# Mutations in a minibinder against leucyl/phenylalanyl-tRNA--protein transferase

The starting design was an 82-residue minibinder that laid its first strand alongside a strand of the target, leucyl/phenylalanyl-tRNA--protein transferase, and rested its third and fourth helices on the adjoining surface. All structures and binding outcomes here were computed, and none was measured.

Target sequence: MSARFGPEDLLACYRRGVFPMADSRDDPRLFLVDPDFRGILPLDAFHIPKRLKRRVCQDPYRVSFDTAFTRVVEACGEPHDNRPNTWINSPIVNLYSALHRQGFAHSVECWDGDQLVGGLYGVSLGGAFFGESMFSRATDASKIALVHLAARLIDRGYVLLDAQFHNPHLTQFGLIEISRDAFKARLKAALKVGADFHGGSDGPAPDQSIGMSSSGGVSDSVTPAGMSSYSGSSLSGMIARSGSFTGSGAVQRITQMS

Starting design: MEVPILLVSTKTLVKMFEIGKKHGVTLDSDNLKKILEDLEEILSKSDDEEDQQLLEIARFNKDYPEKFKSMLSYAIDEVESR

This is the structural model for those sequences.
């Protein structure tokens, strides 16, 4: 007899280095995937191709964090020409939305005016971030979201960015494939790190999140309509109004030109 | 209310491909879709509970061929190296 699978079970899977997938939009079954080789994006060697670096620095989209989490997950589950099947269904959306409300899942949004044109979401545990899925509806939107994610993770002291499978589209960012045993060893170490997605001196306010602050408190400041305000920071010029880096700030944080 | 949870790992994929090899399936990593279709037919004829779990794994992997290509190819290499 199968047990009920809830948010706590999903977190337990991530802690063990195993992740769930659904078979199709209409199939309620969950498959736990434990690959022998895992794709990771090294945060200490994250690469940004020259063309993309210029594009990011132009700030073609407004970037925010955690302002439209469920919309991002749903957008990642929409079929399109290059992905006729999707493993994201309503049970998956509900599970990740519950993790988001508990402070364990986060999103990056790219906006063109009022239009959500790209984004990604993933799970955050200690110093590990598990990249789940991304979508793009405009040129480079998901890649820009990924650059901003990497900048934020570095800034907040994360040590592991998981991409689950090898993905040739991510090799441009320095994706490497490591063995399952190597991944699980890195994960065990990362789980001891006290990183916080909204932590740090200038952490952005979440819109619908429950207690995402790292500073011994609950982050409860939110700008409506998916916009965030930033607190007064000596990082002016690197941080947009939403509390995220500007494109130039994100690139500088990743390259760390010290 | 209860949902079966099936594990997709190299160990389970190797078991699946070993069954295929015993039934005459040619394990060619350039033809993964056909291999999985042949395995689906073979496993669907079995009443064994483990084989029915492997059937569902074969169906799942067939639905996401690009995501599972590396795992499937690796498991084939393991079977062919024995």
């Amino acid at each position: 007899m199968s047990a009920r699978f809830g948010p706590e079970d999903l977190l337990a899977c991530y802690r063990r280095g195993v992740f769930p997938m659904a078979d199709s939009r209409d199939d309620p079954r969950l498959f736990l995937v434990d690959p022998d080789f895992r794709g990771i994006l090294p945060l200490d060697a994250f690469h940004i191709p020259k063309r993309l670096k210029r594009r990011v620095c132009q700030d073609p989209y407004r970037v925010s964090f955690d302002t439209a989490f469920t919309r991002v997950v749903e957008a990642c589950g929409e079929p399109h020409d290059n992905r006729p099947n999707t493993w994201i269904n309503s049970p998956i959306v509900n599970l990740y939305s519950a993790l988001h409300r508990q402070g364990f899942a986060h999103s990056v949004e790219c906006w063109d005016g009022d239009q959500l044109v790209g984004g990604l979401y993933g799970v955050s545990l200690g110093g590990a971030f598990f990249g789940e899925s991304m979508f793009s509806r405009a040129t480079d939107a998901s890649k820009i979201a990924l650059v901003h994610l990497a900048a934020r993770l570095i800034d907040r002291g994360y040590v592991l960015l998981d991409a689950q499978f090898h993905n040739p589209h991510l090799t441009q960012f320095g994706l490497i494939e490591i063995s399952r045993d190597a991944f699980k060893a890195r994960l065990k170490a990362a789980l001891k790190v006290g990183a916080d997605f909204h932590g740090g001196s200038d952490g952005p306010a979440p819109d619908q999140s429950i207690g995402m602050s790292s500073s011994g408190g609950v982050s409860d400041s939110v700008t409506p309509a998916g916009m965030s305000s930033y607190s007064g920071s000596s990082l002016s010029g690197m941080i947009a109004r939403s509390g995220s880096f500007t494109g130039s700030g994100a690139v500088q944080r990743i390259t760390q030109m010290s | 209310m209860e949902v079966p949870i099936l594990l997709v790992s190299t160990k389970t994929l190797v078991k699946m491909f070993e069954i295929g090899k015993k039934h005459g399936v040619t394990l060619d990593s350039d033809n993964l879709k056909k291999i999985l279709e042949d395995l689906e037919e073979i496993l669907s004829k079995s009443d064994d509970e483990e084989d029915q779990q492997l059937l569902e794994i074969a169906r799942f992997n067939k639905d996401y061929p690009e995501k599972f290509k590396s795992m499937l190819s690796y498991a084939i290499d393991e079977v062919e190296s024995r």

Binder Leu6 and Val8 formed backbone hydrogen bonds along target Leu30, Leu32 and Asp34. Beside them, binder Phe60, Lys67, Phe68 and Met71 covered a hydrophobic patch that included target Met21, Phe31, Val33 and Phe165, while binder Glu56 made a salt bridge with target Arg29.

## Glutamate 2 to valine

With valine at position 2, the mutant came out behind the starting design in the prediction. Binder Glu2 had only grazed target Ser2 and Ala3, and the mutant could not be placed reliably, so the contacts did not explain the loss.

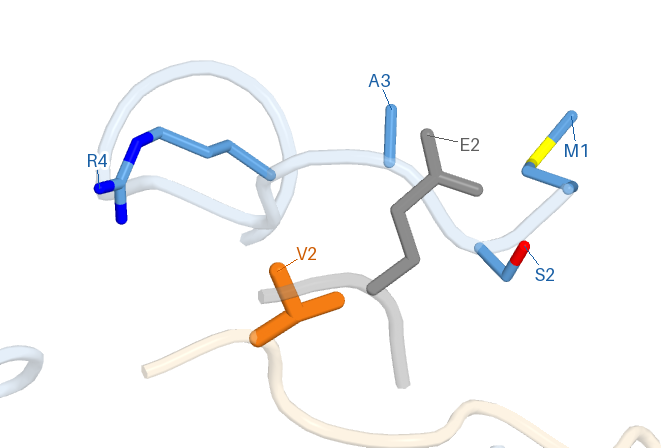
Glutamate 2 (gray) to valine (orange), with target Met1, Ser2, Ala3 and Arg4 in blue. Each close-up shows one of several predicted models, with close polar atoms joined by dashes; some don't hold up in repeat predictions, and the text doesn't count them.

## Glutamate 56 to asparagine and lysine 67 to arginine

The prediction put this pair behind, without a trustworthy pose. Neutral asparagine could not keep the third helix's salt bridge to target Arg29, and arginine's broad tip may have fitted less well than lysine against target Met21 and Phe165. Either could have been responsible.

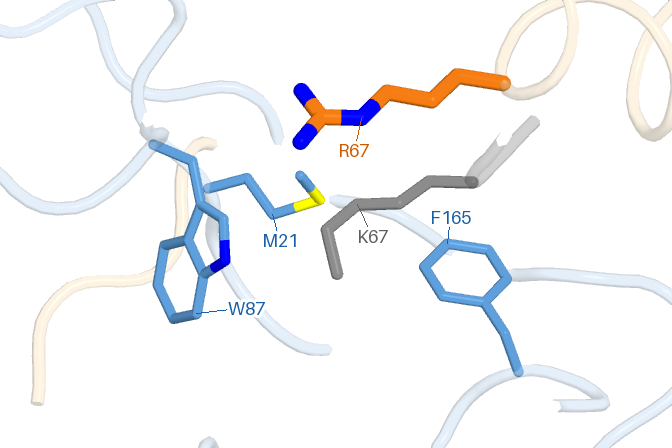
Lysine 67 to arginine, laid onto the earlier pose, with target Met21, Trp87 and Phe165.

## Valine 8 to threonine and isoleucine 57 to asparagine

These mutations came out behind in the prediction, and the binder's placement became uncertain. Binder Val8 had lain against target Phe31 and Val33, and binder Ile57 had brushed Phe31. Polar groups were probably costly to bury there.

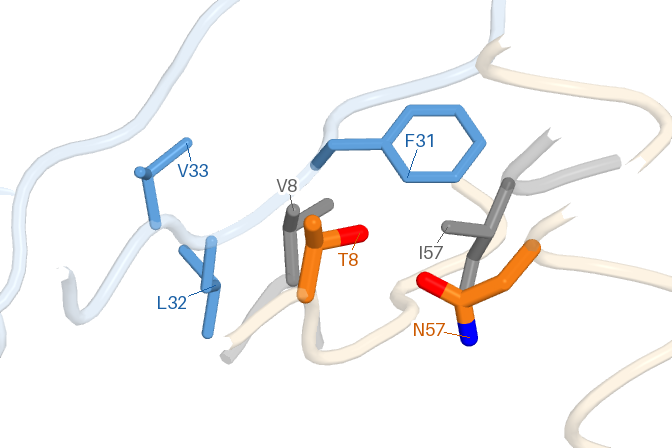
Valine 8 to threonine and isoleucine 57 to asparagine, with target Phe31, Leu32 and Val33.

## Leucine 6 to tyrosine and leucine 7 to methionine

This strand mutant came out far ahead in the prediction and became the running best. Binder Tyr6 kept the backbone pairing and the contact with target Phe31, and also reached target Arg29, whose flat guanidinium group suits an aromatic neighbour. Binder Met7 lay against target Leu32 as leucine had, and binder Ile5 gained a backbone hydrogen bond to target Met1. The ring was a plausible contributor, but neither mutation was tested alone.

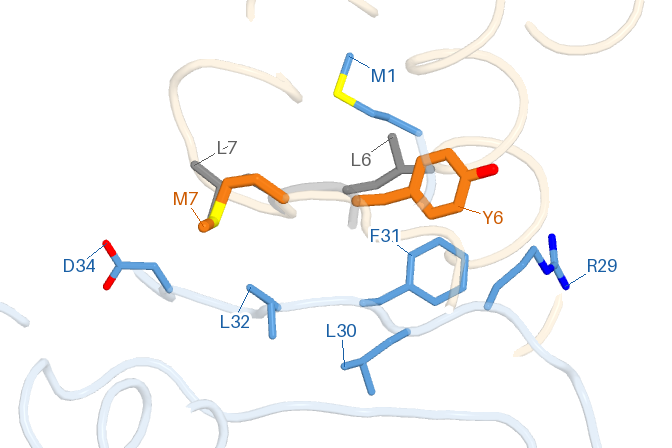
Leucine 6 to tyrosine and leucine 7 to methionine, with target Arg29, Phe31 and Leu32.

## Methionine 1 to glutamate and glutamate 56 to lysine

In the prediction, this mutant fell behind the running best. Binder Met1 had touched target Pro91 and Leu95 and bonded to the backbone of target Phe5, whereas glutamate made no lasting contact. Binder Lys56 set a positive charge beside target Arg29, presumably turning attraction into repulsion.

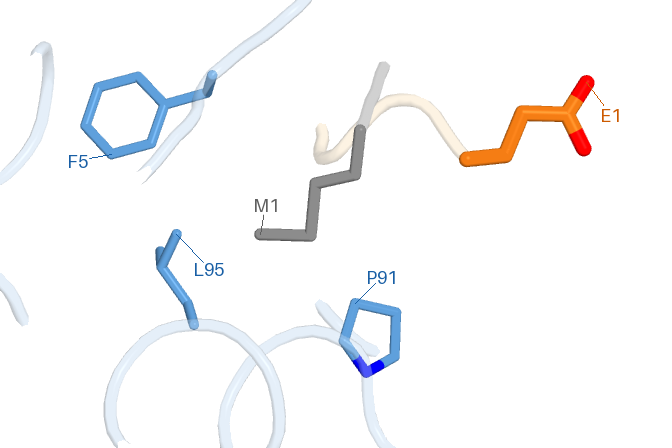
Methionine 1 to glutamate, with target Phe5, Pro91 and Leu95.

## Glutamine 53 to alanine and lysine 67 to proline

The alanine and proline mutant finished behind in the prediction. Binder Ala53 lost a faint contact with target Met1, and binder Pro67 kept target Phe165 but no longer reached Met21. Proline, lacking a backbone amide hydrogen, may also have disturbed the fourth helix.

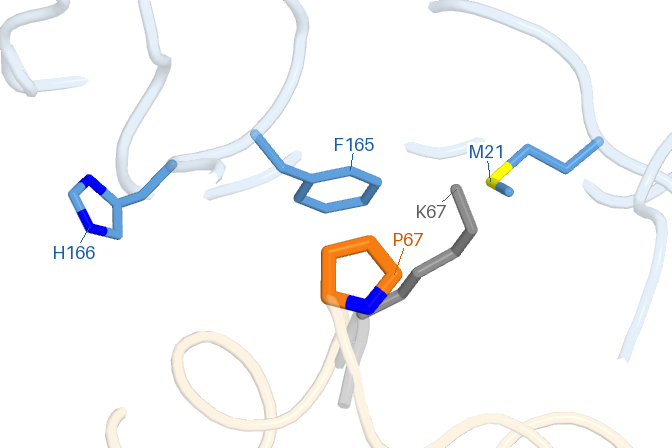
Lysine 67 to proline, with target Met21, Phe165 and His166.

## Isoleucine 57 to phenylalanine

Phenylalanine here left the design far behind in the prediction, with no dependable pose. Binder Ile57 had only skimmed target Phe31, too little to explain so large a loss. The ring may have crowded the binder's own fold.

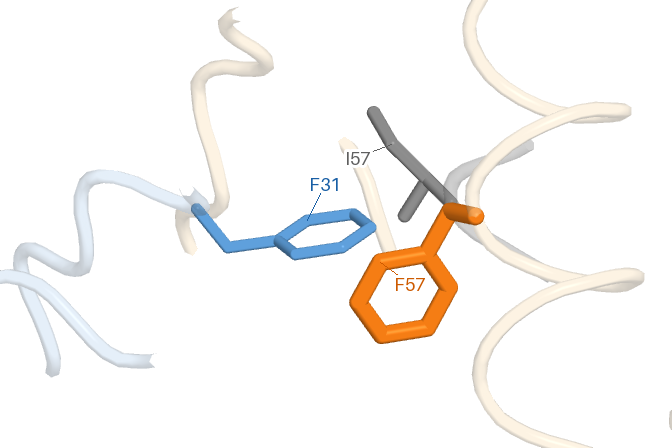
Isoleucine 57 to phenylalanine, with target Phe31.

## Aspartate 63 to lysine

Lysine at 63 came out ahead in the prediction and was carried forward. The aspartate had made no stable contact in the running best, and in the starting design had sat near the like charge of target Asp23. Lysine lay against Asp23 and formed a salt bridge, the likely source of the gain. Elsewhere, binder Thr10 gained a hydrogen bond to target Arg180, and binder Met71 lost touch with target Phe165.

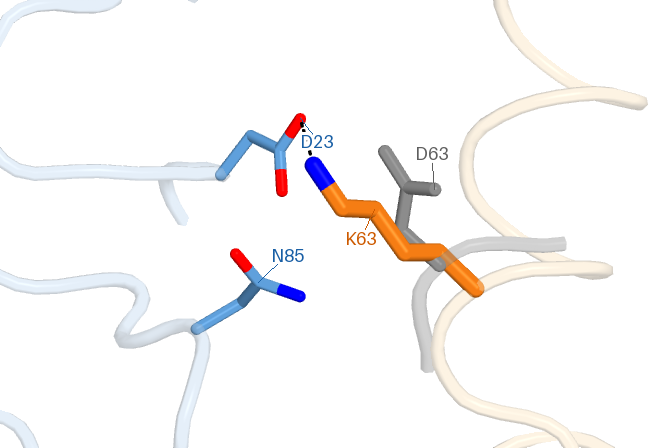
Aspartate 63 to lysine, with target Asp23 and Asn85.

## Glutamine 53 to methionine and phenylalanine 60 to serine

The prediction placed this mutant far behind. Binder Phe60 had spanned target Met21, Ala22, Asp23 and Phe31. Serine kept Phe31 and hydrogen-bonded to Asp23 but covered less surface, and the salt bridge from binder Lys63 disappeared. Losing the ring probably outweighed the firmer contact between binder Met53 and target Met1.

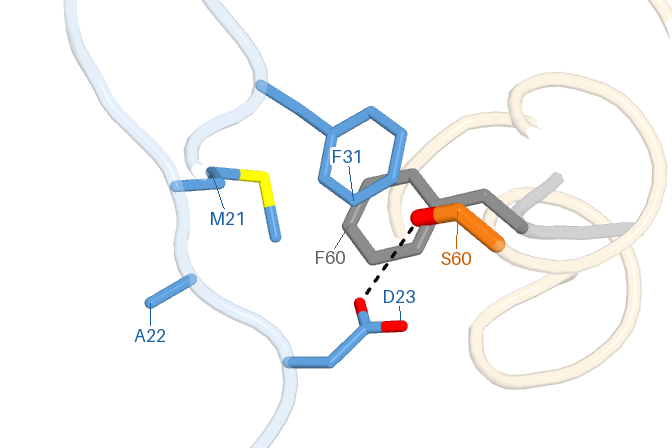
Phenylalanine 60 to serine, with target Met21, Ala22, Asp23 and Phe31.

## Valine 3 to tyrosine and isoleucine 5 to valine

This pair came out about level in the prediction and was not kept. Binder Tyr3 spread over target Phe5, Leu30, Pro91 and Leu95, but binder Met1 let go of Pro91 and Leu95, suggesting an exchange with little net gain. Binder Val5 still touched target Phe5 and Leu32, without the backbone bond to target Met1.

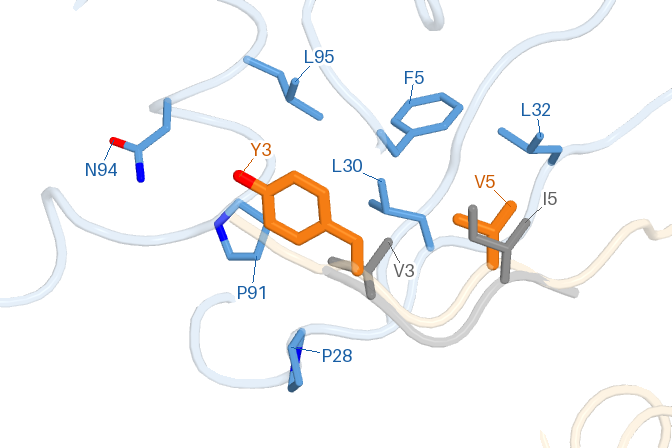
Valine 3 to tyrosine and isoleucine 5 to valine, with target Phe5, Leu30, Leu32, Pro91 and Leu95.

## Tyrosine 6 to glutamine and phenylalanine 60 to glutamine

The double glutamine mutant dropped far behind in the prediction and could not be positioned with confidence. Both binder rings had rested on target Phe31, and flexible polar amides were probably poor substitutes for them.

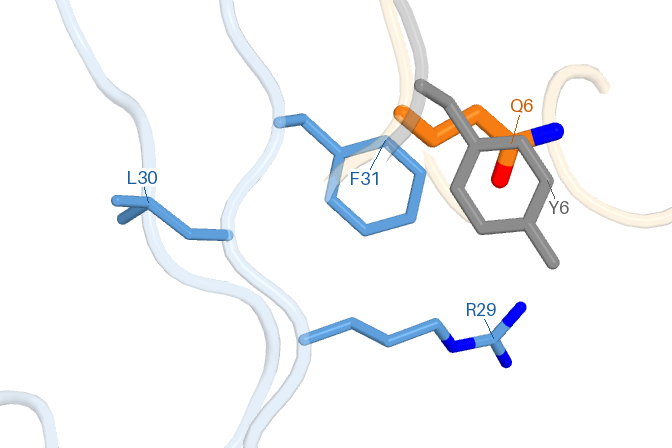
Tyrosine 6 to glutamine, with target Arg29, Leu30 and Phe31.

## Serine 9 to glycine and lysine 63 to leucine

Together these came out behind in the prediction. Binder Gly9 grazed target Asp34 as serine had. Binder Leu63 still touched target Asp23 but could not form the salt bridge, and binder Tyr64 lost its hydrogen bond to that aspartate. The missing charge was the likelier cause, although glycine may have loosened its loop.

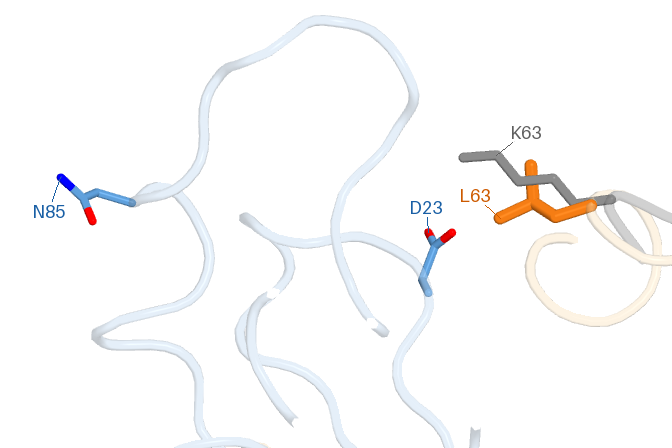
Lysine 63 to leucine, with target Asp23 and Asn85.

## Methionine 1 to glutamate and valine 3 to tyrosine

The prediction had this mutant roughly even with the running best, which stayed unchanged. Both binder positions kept their backbone bonds, and Tyr3 took over target Pro91 and Leu95 from the first residue. Binder Met1 thus seemed dispensable when another side chain covered that patch.

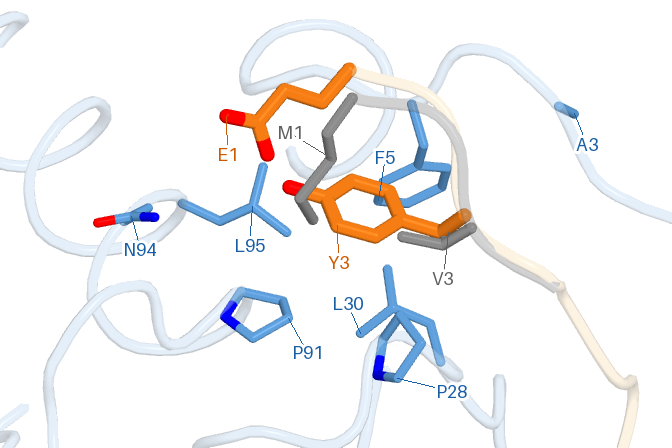
Methionine 1 to glutamate and valine 3 to tyrosine, with target Ala3, Phe5, Pro91 and Leu95.

## Valine 3 to isoleucine and isoleucine 5 to threonine

This mutant moved ahead in the prediction and became the running best. Binder Ile3 kept target Leu30 and extended to Pro91, while binder Thr5, branched like isoleucine, stayed against target Phe5 and Leu32. Target Asp36 traded its hydrogen bond with binder Thr10 for one with Ser70. The added hydrophobic reach may have helped, but binder positions 1, 3 and 5 lost backbone bonds, so the contacts explained the gain only partly.

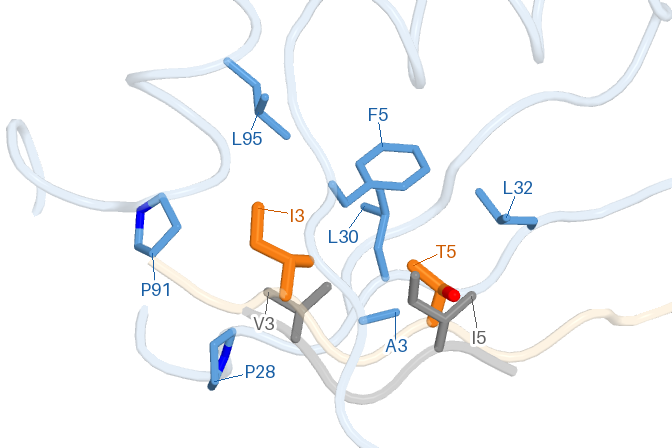
Valine 3 to isoleucine and isoleucine 5 to threonine, with target Phe5, Leu30, Leu32 and Pro91.

## Methionine 71 to lysine

With lysine at 71, the design came out far behind in the prediction, and no reliable pose emerged. The methionine had reached from the fourth helix to target Val33 and Pro35, a nonpolar surface where a charge was probably expensive to bury.

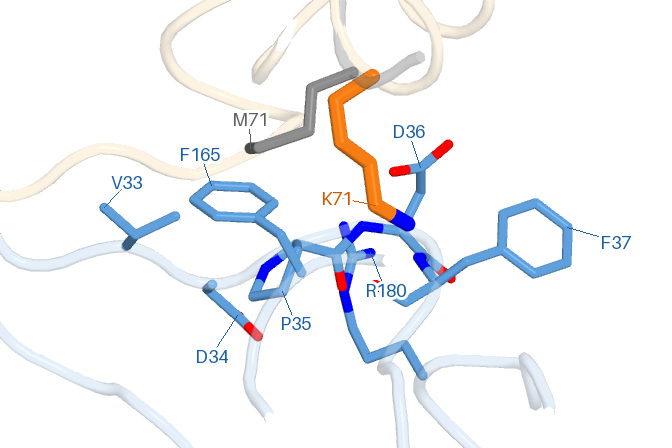
Methionine 71 to lysine, laid onto the earlier pose, with target Val33, Pro35 and Phe165.

## Lysine 11 to glutamate and serine 70 to lysine

These mutations ended about level in the prediction and were set aside. Binder Glu11 formed a salt bridge with target Arg180, where lysine had made no steady contact. Binder Lys70 bridged to target Glu177 and touched Phe37. However, hydrogen bonds from binder Thr10 to target Arg180 and binder Ser70 to target Asp36 were lost, with Thr10 returning to Asp36. The gains and losses may have cancelled.

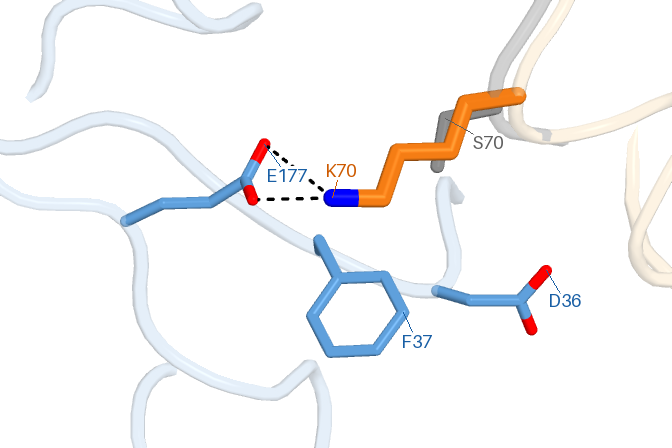
Serine 70 to lysine, with target Asp36, Phe37 and Glu177.

## Lysine 63 to tyrosine

Tyrosine at 63 trailed the running best in the prediction. It lost the salt bridge to target Asp23 and found no lasting contact of its own. As a single mutation, it strengthened the case for a positive charge here.

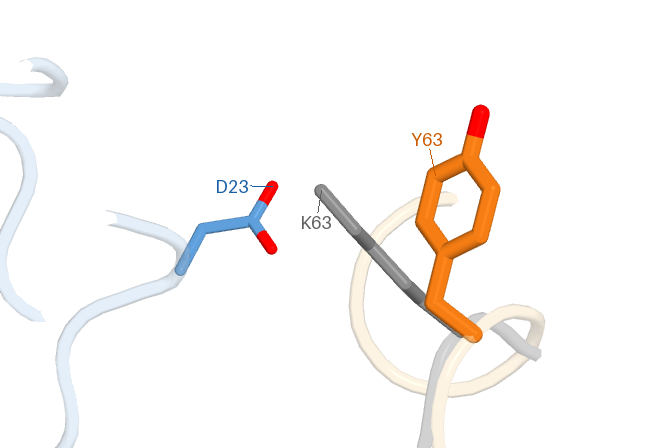
Lysine 63 to tyrosine, with target Asp23.

## The final design and what the target wants

The overall best came out far ahead of the start in the prediction, with a confidently modelled interface. It carried valine 3 to isoleucine, isoleucine 5 to threonine, leucine 6 to tyrosine, leucine 7 to methionine and aspartate 63 to lysine.

Final design: MEIPTYMVSTKTLVKMFEIGKKHGVTLDSDNLKKILEDLEEILSKSDDEEDQQLLEIARFNKKYPEKFKSMLSYAIDEVESR

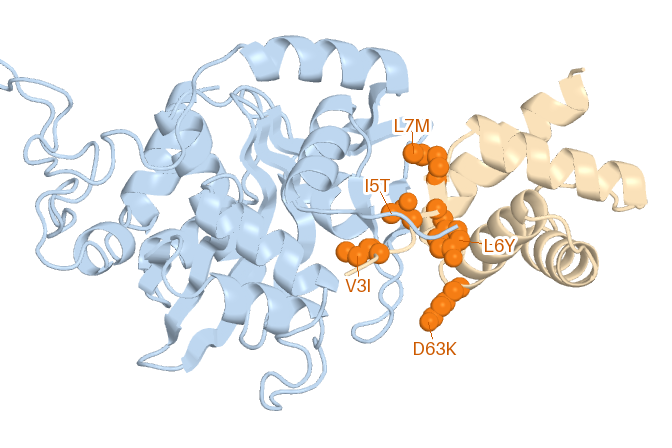
The final complex, with the target pale blue, the binder pale orange and side chains that differ from the start as orange spheres.

The predictions favoured a binder strand paired with target Leu30 to Asp34, carrying Tyr6 beside Met7 and a nonpolar Val8. They also favoured binder Phe60 and Met71 over the hydrophobic surface around target Met21, Phe31 and Val33, shared with binder Lys67 and the untested Phe68. The preferred charges were complementary, with binder Lys63 facing target Asp23 and, less certainly, binder Glu56 facing target Arg29. The binder's N-terminus tolerated several ways of covering target Pro91.

Designs fared worse in the predictions when they put polar residues on the central hydrophobic surface, a bulky ring at binder position 57 or a neutral residue in place of Lys63. Extra salt bridges from binder positions 11 and 70 brought no clear predicted benefit.